# Swapping residues in a minibinder against RsfS

The target is the ribosomal silencing factor RsfS from Mycoplasmatota.

Target sequence: MKKIEVVVEALESVNLSDIEIYDMREKSPFFDYLVISSATSDRQLQAAISHITDDLAKHNFPHPRVEGKNSNSWVLIDTKDIVVNVFTKEEREYYDLEKMLVEIRKVEMNEIK

Starting minibinder: EKTIEEIAEEVIKSPDFSPFSARKAAIKAANAALDSPDPKEKLDELLDAIEKILDAFKKRIGDDDDDKESYRTLKRWAGAAYELVEMLVQ

Predicted complex (target, then binder):
């Protein structure tokens, strides 16, 4: 199972919404995919951390680095080649990370599943 | 609103300076560059702000592996933000 598939299925299993995947492979030397998603509660933010971490371990991928663990609004989960951002909807709108990504190709879900 | 330099200086001077606040400041600085009347003219200022944030963070961490990885994560995050802005204004 590909790492990006593991990550996306973990996010879907906790019912995160508005999952967008940006293909960074030819635009950044730093990582391959940027994932942005929305949570409605601190519980969903924390669940995303545990589900991604557990599912990566289950498929023999290294443990990710997590920034903002104690945040109730924005966590970053760094798996090296895939960087996952989980925001509350309000925090996602405030930081508007998508503004920088307007020319980056979005990966369609059917490319992954 | 705050200038790119003010965003960097505020996060660096904060007693709460952390990987999390640095990550947020990098995005705010990038957006300030994009929101300016001439974003291309702001590229050097954005790069300088990002380098100041990274340097300040590096000076404040210890030598253990956790701190080194935190710095690498922040560097990759901030570097990507800069490159995305650079791409849009080229």
């Amino acid at each position: 199972m590909k790492k990006i598939e593991v990550v996306v299925e973990a996010l879907e299993s906790v019912n995160l919404s508005d999952i967008e995947i940006y293909d960074m492979r030819e635009k950044s030397p730093f990582f391959d995919y940027l994932v942005i998603s929305s949570a409605t509660s601190d519980r969903q933010l924390q669940a995303a951390i545990s589900h991604i971490t557990d599912d990566l371990a289950k498929h023999n991928f290294p443990h990710p680095r997590v920034e903002g663990k104690n945040s109730n609004s924005w966590v970053l989960i760094d798996t090296k080649d895939i960087v996952v951002n989980v925001f509350t909807k309000e925090e996602r709108e405030y930081y508007d990370l998508e503004k920088m990504l307007v020319e980056i190709r979005k990966v369609e879900m059917n490319e992954i599943k | 609103e705050k200038t790119i330099e003010e965003i960097a200086e505020e996060v660096i001077k904060s007693p709460d300076f952390s990987p999390f606040s640095a990550r947020k400041a990098a995005i705010k600085a990038a957006n300030a560059a994009l929101d300016s009347p001439d974003p291309k003219e702001k590229l050097d200022e954005l790069l300088d702000a990002i380098e100041k944030i990274l340097d300040a963070f590096k000076k404040r961490i210890g030598d253990d592996d956790d701190d080194k990885e935190s710095y690498r994560t922040l560097k990759r995050w901030a570097g990507a933000a800069y490159e995305l802005v650079e791409m849009l204004v080229q």

All structures and binding effects described here come from computation rather than measurement.

## Round 1: Arg23 to Ile, Gly79 to Leu

Binder Arg23, in helix 2, hydrogen-bonds to the backbone of target Glu67 and lies against target Trp74 and Leu76. Binder Gly79, in helix 4, only grazes target Phe30.

The predicted effect is neutral, so the starting sequence remains the working design. Ile23 keeps only the Leu76 contact, while Leu79 settles against Phe30. A loss at one site may offset a gain at the other.

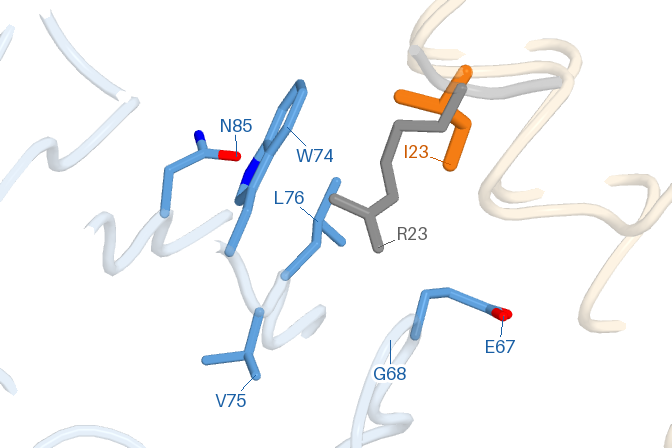
Arg23 to Ile near target Glu67, Trp74 and Leu76, with the old side chain gray, the new one orange and target residues blue. These views use one predicted model apiece and draw its polar contacts as dashes; only those that persist from model to model count as bonds in the text.

## Round 2: Asp66 to Ala, Glu69 to Asp, Gly79 to Pro, Leu88 to Gln

All four swaps fall in binder helix 4. Asp66 forms a salt bridge and backbone hydrogen bond with target Arg65, which Glu69 also touches. Gly79 skims target Phe30, and Leu88 rests on target Met100, Val102 and Glu103.

This variant is inferior by the score and is dropped. Ala66 loses both bonds, Asp69 still meets Arg65, and Pro79 reaches Phe30. Gln88 trades some packing for hydrogen bonds to the target backbone at Lys99 and Met100. The missing salt bridge or a proline straining the helix could be responsible.

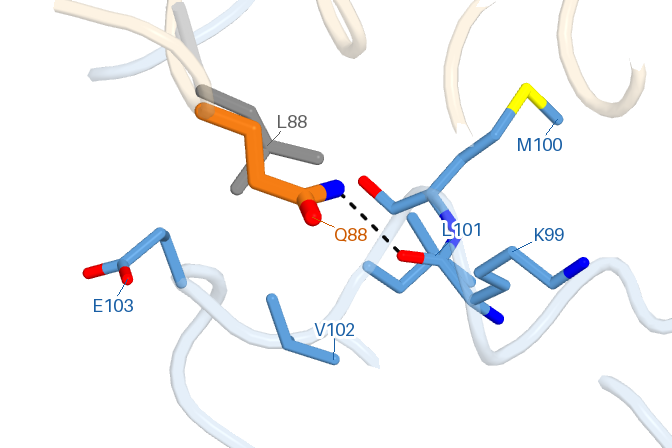
Leu88 to Gln beside target Lys99, Met100, Val102 and Glu103.

## Round 3: Ile27 to Thr, Leu34 to Gln, Asp35 to Asn, Leu84 to Arg

In binder helix 2, Ile27 touches target Tyr95, Leu97 and Met100, Leu34 touches target Lys99 and Met100, and Asp35 pairs with that lysine. Binder Leu84 nestles among target Met24, Met100, Leu101 and Ile104.

The predicted effect is strongly negative, and the variant cannot be placed reliably on the target. Making three hydrophobic contacts polar while removing a salt bridge probably dismantles the grip around Met100.

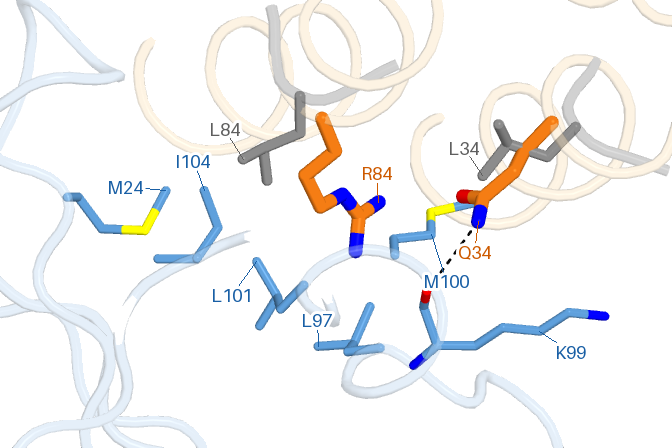
Leu84 to Arg and Leu34 to Gln near target Met24, Lys99, Met100 and Ile104.

## Round 4: Ser70 to Arg, Val85 to Tyr

Both sit in binder helix 4, where Ser70 brushes target Arg65 and Glu67, and Val85 contacts target Met100.

By the score the pair is far inferior, with no dependable binding pose. Both replacements are much larger, so crowding is plausible, and Arg70 might also repel Arg65. The working design is unchanged.

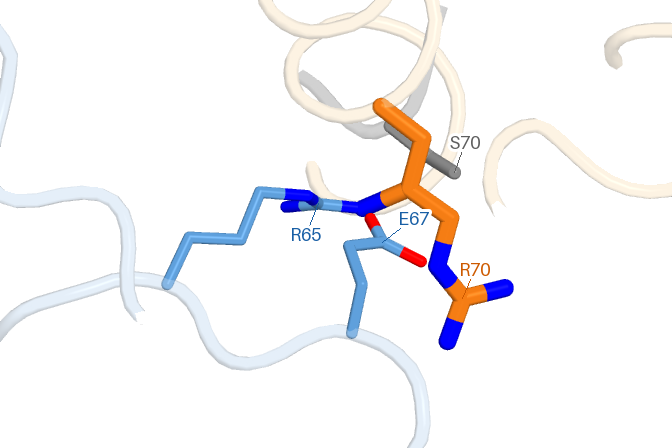
Ser70 to Arg beside target Arg65 and Glu67.

## Round 5: Arg23 to Leu, Gly79 to Leu

Binder Arg23 again starts out against target Glu67, Trp74 and Leu76, with binder Gly79 hardly reaching target Phe30.

The predicted effect is large and positive, and both swaps enter the working design. Leu23 touches Glu67 and Leu76, and Leu79 covers Phe30. As in round 1, binder Ser70 gains a hydrogen bond to target Arg65. The two variants differ only at position 23, so leucine is favored there over isoleucine, perhaps because it branches farther from the backbone and suits a helix better. The share due to Leu79 is not isolated.

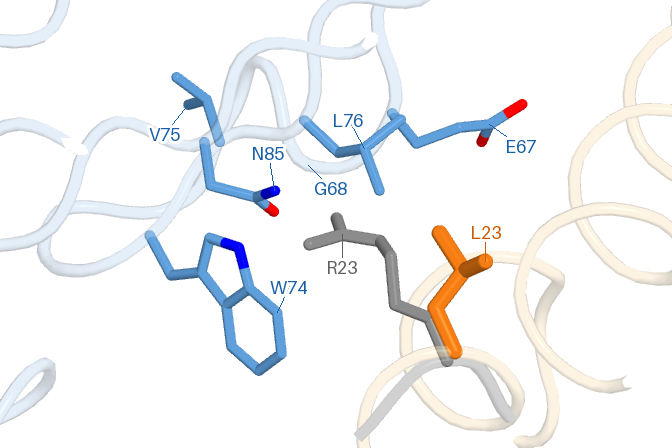
Arg23 to Leu near target Glu67, Trp74 and Leu76.

## Round 6: Phe20 to Lys, Asp35 to Pro, Ser70 to Gly, Glu83 to Leu

Binder Phe20 lies across target Glu67, Gly68, Ser71 and Trp74, and binder Asp35 pairs with target Lys99. In helix 4, Ser70 hydrogen-bonds to target Arg65 and Glu67, while Glu83 touches target Phe30.

The result is much inferior by the score, and no trustworthy pose emerges. The set removes aromatic packing and polar bonds together, and proline and glycine may also unsettle the helices.

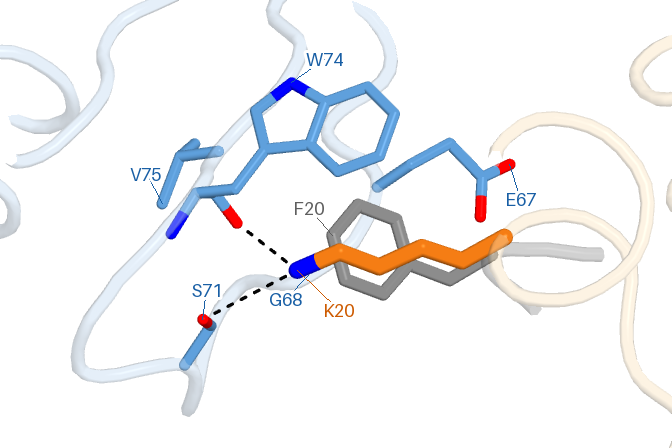
Phe20 to Lys near target Glu67, Gly68, Ser71 and Trp74.

## Round 7: Glu5 to Lys, Leu23 to Ile

Binder Glu5, in helix 1, has no lasting contact with the target. Binder Leu23 touches target Glu67 and Leu76.

The predicted effect is sharply negative, so Leu23 stays. Lys5 makes no steady contact either, and Ile23 retains only Leu76. Binder Trp77 also loses target Trp74 and Asn85. Together with rounds 1 and 5, this points to isoleucine as the likely cause, although the charge reversal could contribute.

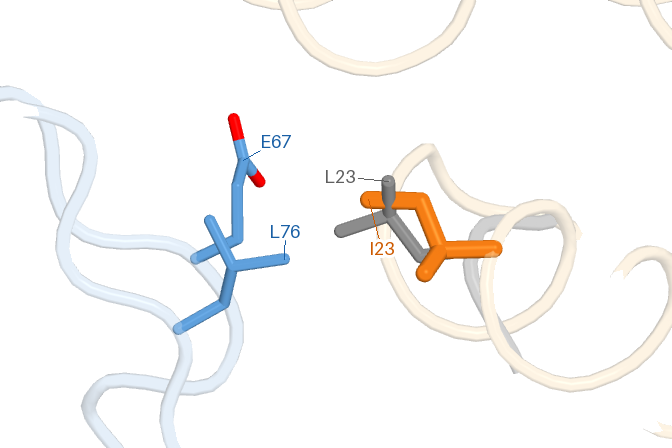
Leu23 to Ile beside target Glu67 and Leu76.

## Round 8: Phe20 to Met, Met87 to Gln

Binder Phe20 spans target Glu67, Gly68, Ser71 and Trp74. Binder Met87, late in helix 4, touches target Lys27 and Ile104.

The score is about level, and neither swap is kept. Met20 preserves the old contacts except Ser71, suggesting that a flexible hydrophobic chain can stand in for the ring. Gln87 gives up Ile104 but hydrogen-bonds to the backbone of Lys27, possibly a roughly even trade.

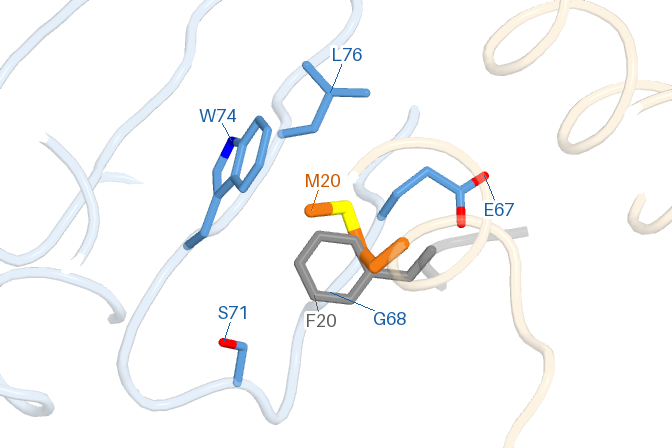
Phe20 to Met near target Glu67, Gly68, Ser71 and Trp74.

## Round 9: Lys24 to Tyr, Lys28 to Arg, Glu69 to Gln, Leu84 to Glu

Binder Lys24 and Lys28 lie along the target's aromatic residues, the first on Trp74 and Tyr95, the second on Tyr94 and Tyr95. Binder Glu69 touches target Arg65 and pairs with target Lys80. Binder Leu84 fills the patch around target Met100 and Leu101.

A large negative effect is predicted, and the binder's placement becomes uncertain. As in round 3, a charge at position 84 is a leading suspect, since burying it among hydrophobic side chains is costly.

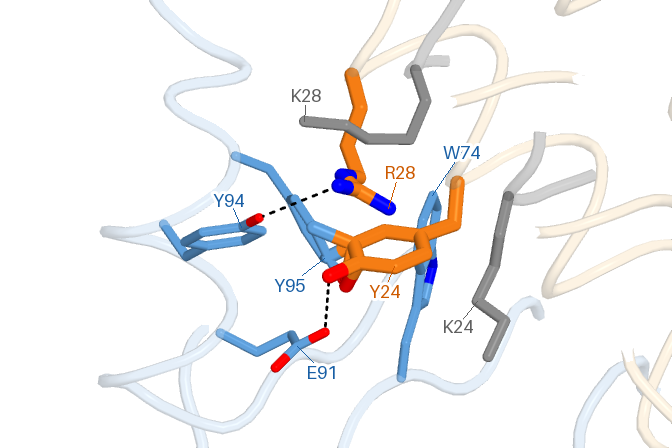
Lys24 to Tyr and Lys28 to Arg near target Trp74, Tyr94 and Tyr95.

## Round 10: Ile27 to Val, Asn31 to His, Trp77 to Val, Met87 to Gln

Binder Ile27 touches target Tyr95, Leu97 and Met100, and binder Asn31 hydrogen-bonds to that tyrosine's backbone. Binder Trp77 spreads over target Leu34, Trp74, Leu76, Val83, Asn85 and Leu97. Binder Met87 meets target Lys27 and Ile104.

The predicted effect is roughly nil, and the working design stands. Val27 loses Met100, Val77 holds only Leu76, and Gln87 behaves as before. His31 adds a backbone hydrogen bond to target Asp96 and contact with target Lys99, which may compensate. Despite its reach, the tryptophan appears replaceable.

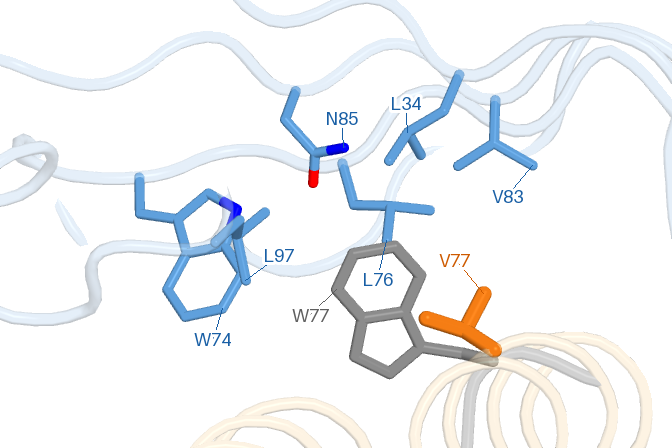
Trp77 to Val near target Leu34, Trp74, Leu76, Val83 and Leu97.

## Round 11: Lys59 to Ala, Met87 to Gln

Binder Lys59, in helix 3, makes no stable target contact, whereas binder Met87 reaches target Lys27 and Ile104.

The pair proves inferior by the score and is set aside. Ala59 stays off the interface, and Gln87 again exchanges Ile104 for the Lys27 backbone bond. Binder Leu23 slips off target Glu67 and Leu76. The same changes appear in two neutral rounds, so these contacts do not explain the decline.

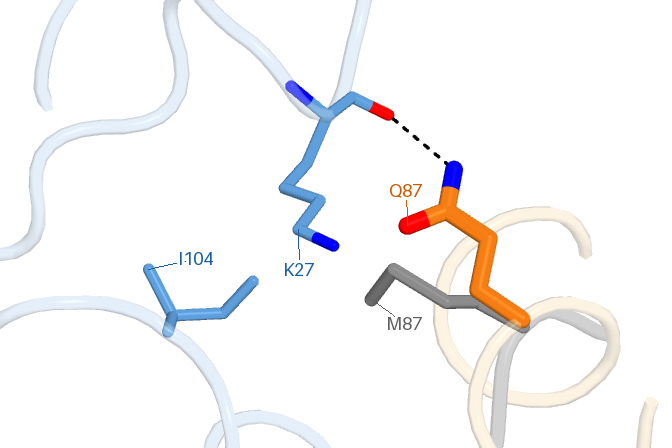
Met87 to Gln beside target Lys27 and Ile104.

## Round 12: Glu83 to Leu, Leu88 to Ile

In binder helix 4, Glu83 leans on target Phe30, and Leu88 on target Met100, Val102 and Glu103.

Here the predicted effect is negative, and both swaps are discarded. Leu83 adds target Pro29, while Ile88 loses Glu103. Gln88 loses that packing too in round 2, so leucine may fit this spot best, though neither round tests it alone.

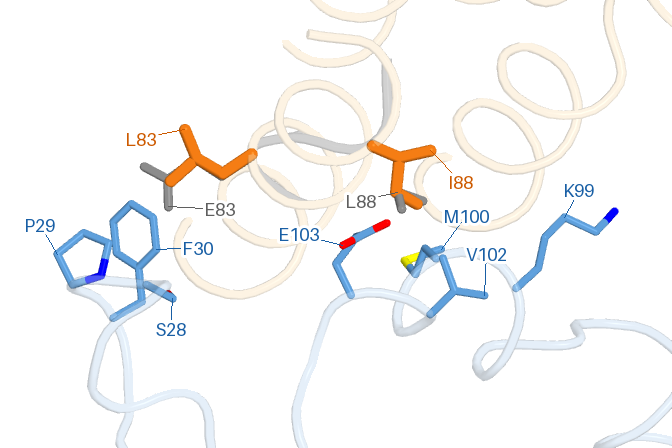
Leu88 to Ile and Glu83 to Leu near target Pro29, Phe30, Met100 and Val102.

## Round 13: Pro19 to Gln, Phe20 to Ile, Leu23 to Phe, Ala80 to Phe

In binder helix 2, Pro19 grazes target Glu67, Phe20 stretches from there to target Trp74, and Leu23 touches target Glu67 and Leu76. Binder Ala80 sits against target Phe31.

The score marks this variant as far inferior. Gln19 hydrogen-bonds to Glu67, Ile20 covers less of the target, Phe23 keeps the leucine's partners, and Phe80 adds target Met24 and Leu34. However, binder Glu69 loses its salt bridge, and binder Ser70 its hydrogen bonds. The new rings may wedge helix 4 out of position.

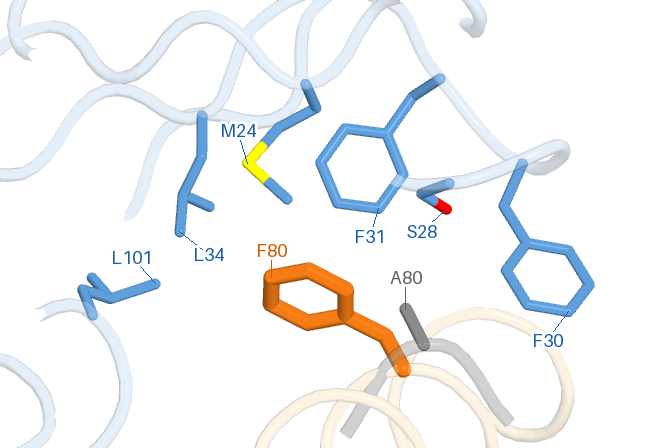
Ala80 to Phe near target Met24, Phe31 and Leu34.

## Round 14: Arg76 to Gln, Glu83 to Ala

Binder Arg76 forms a salt bridge with target Asp78 and hydrogen-bonds to the target backbone at Phe30 and Lys80. Binder Glu83 also rests on Phe30.

The predicted effect is heavily negative, and the working design holds. Gln76 merely touches Phe30, Ala83 only skims target Lys27, and binder Arg72 comes close to the like-charged Lys80. Losing the arginine's polar network is the likeliest cause, as glutamine lacks both its charge and its reach.

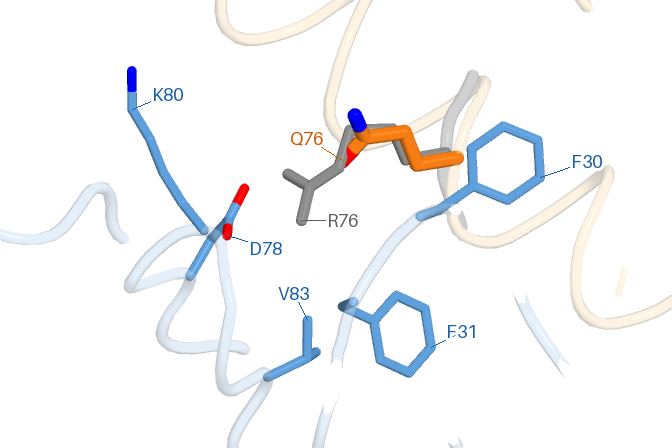
Arg76 to Gln near target Phe30, Asp78 and Lys80.

## Round 15: Leu34 to Ala, Glu69 to Leu, Glu83 to Asp, Leu84 to Lys

Binder Leu34 contacts target Lys99 and Met100, binder Glu69 pairs with target Lys80, and binder Glu83 touches target Phe30. Binder Leu84 sits among target Met24, Met100, Leu101 and Ile104.

By the score the set is greatly inferior, and it yields no reliable pose. Arginine, glutamate and lysine at position 84 all accompany this result, always alongside other swaps. The pattern suggests that the patch rejects either charge.

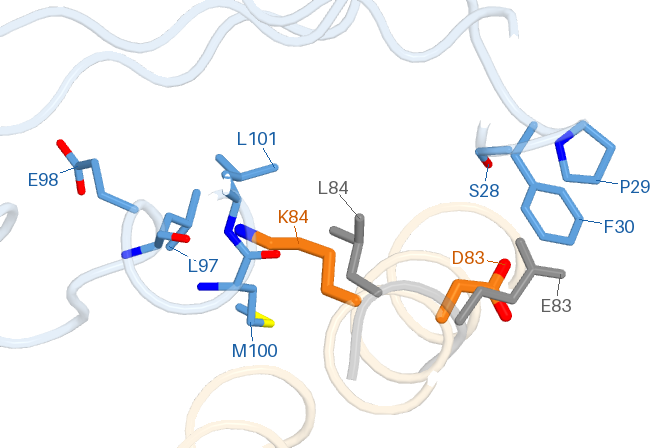
Leu84 to Lys and Glu83 to Asp, overlaid on the earlier design's pose, near target Phe30, Met100 and Leu101.

## Round 16: Pro19 to Ala, Trp77 to Val, Ala81 to Phe, Gln90 to Asn

Binder Pro19 brushes target Glu67, and the terminal Gln90 has no steady partner. In helix 4, Trp77 covers the target surface around Leu34, Leu76, Val83 and Leu97, while Ala81, one turn along, scarcely reaches target Met100.

The predicted effect is positive, and all four swaps join the working design. Val77 keeps Leu76 and Val83, and Phe81 takes over Leu34 and Leu97 while also meeting Met100. Ala19 and Asn90 add no contacts, binder Asn31 gains a hydrogen bond to target Lys99, and binder Leu23 loses its contacts. Shrinking position 77 plausibly makes room for the new ring, though no variant isolates it.

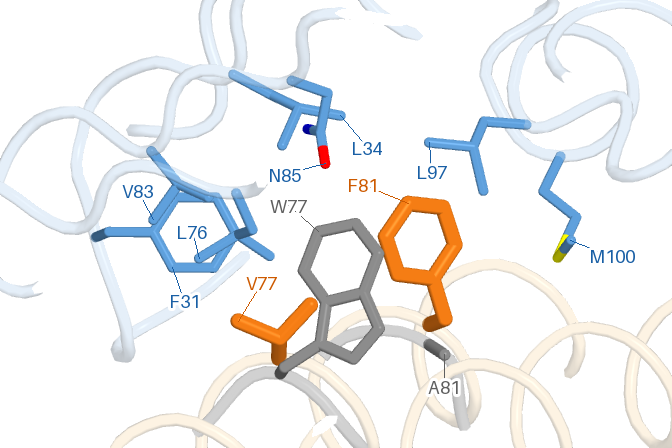
Trp77 to Val and Ala81 to Phe near target Leu34, Leu76, Leu97 and Met100.

## The final design

The best design combines the swaps from rounds 5 and 16. It is far superior to the start by the score, and its interface is predicted with confidence.

Final sequence: EKTIEEIAEEVIKSPDFSAFSALKAAIKAANAALDSPDPKEKLDELLDAIEKILDAFKKRIGDDDDDKESYRTLKRVALAFYELVEMLVN

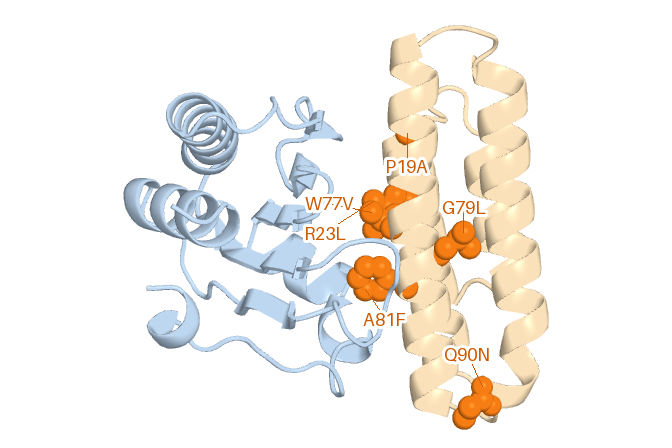
The final complex, with the target pale blue, the binder pale orange and side chains that differ from the start as orange spheres.

## What RsfS wants from a binder

The predictions favor hydrophobic packing from binder helices 2 and 4. Binder Phe81, Leu84, Val85 and Leu88 gather around target Met100, with Ile27 on target Tyr95 and Leu97, and Leu79 on target Phe30. Binder position 20 suits phenylalanine or methionine against target Trp74, and a small Val77 works beside Phe81. Leucine is preferred to isoleucine at binder position 23, although its direct contacts do not persist.

They also favor keeping the polar anchors: binder Arg76 with target Asp78 and nearby backbone, Asp35 and Asn31 with target Lys99, and Asp66 and Ser70 with target Arg65.

Judging mostly from combined swaps, they argue against a charge at binder position 84, shortening Arg76, bulky residues at 70, 80 or 85, and new prolines within the helices.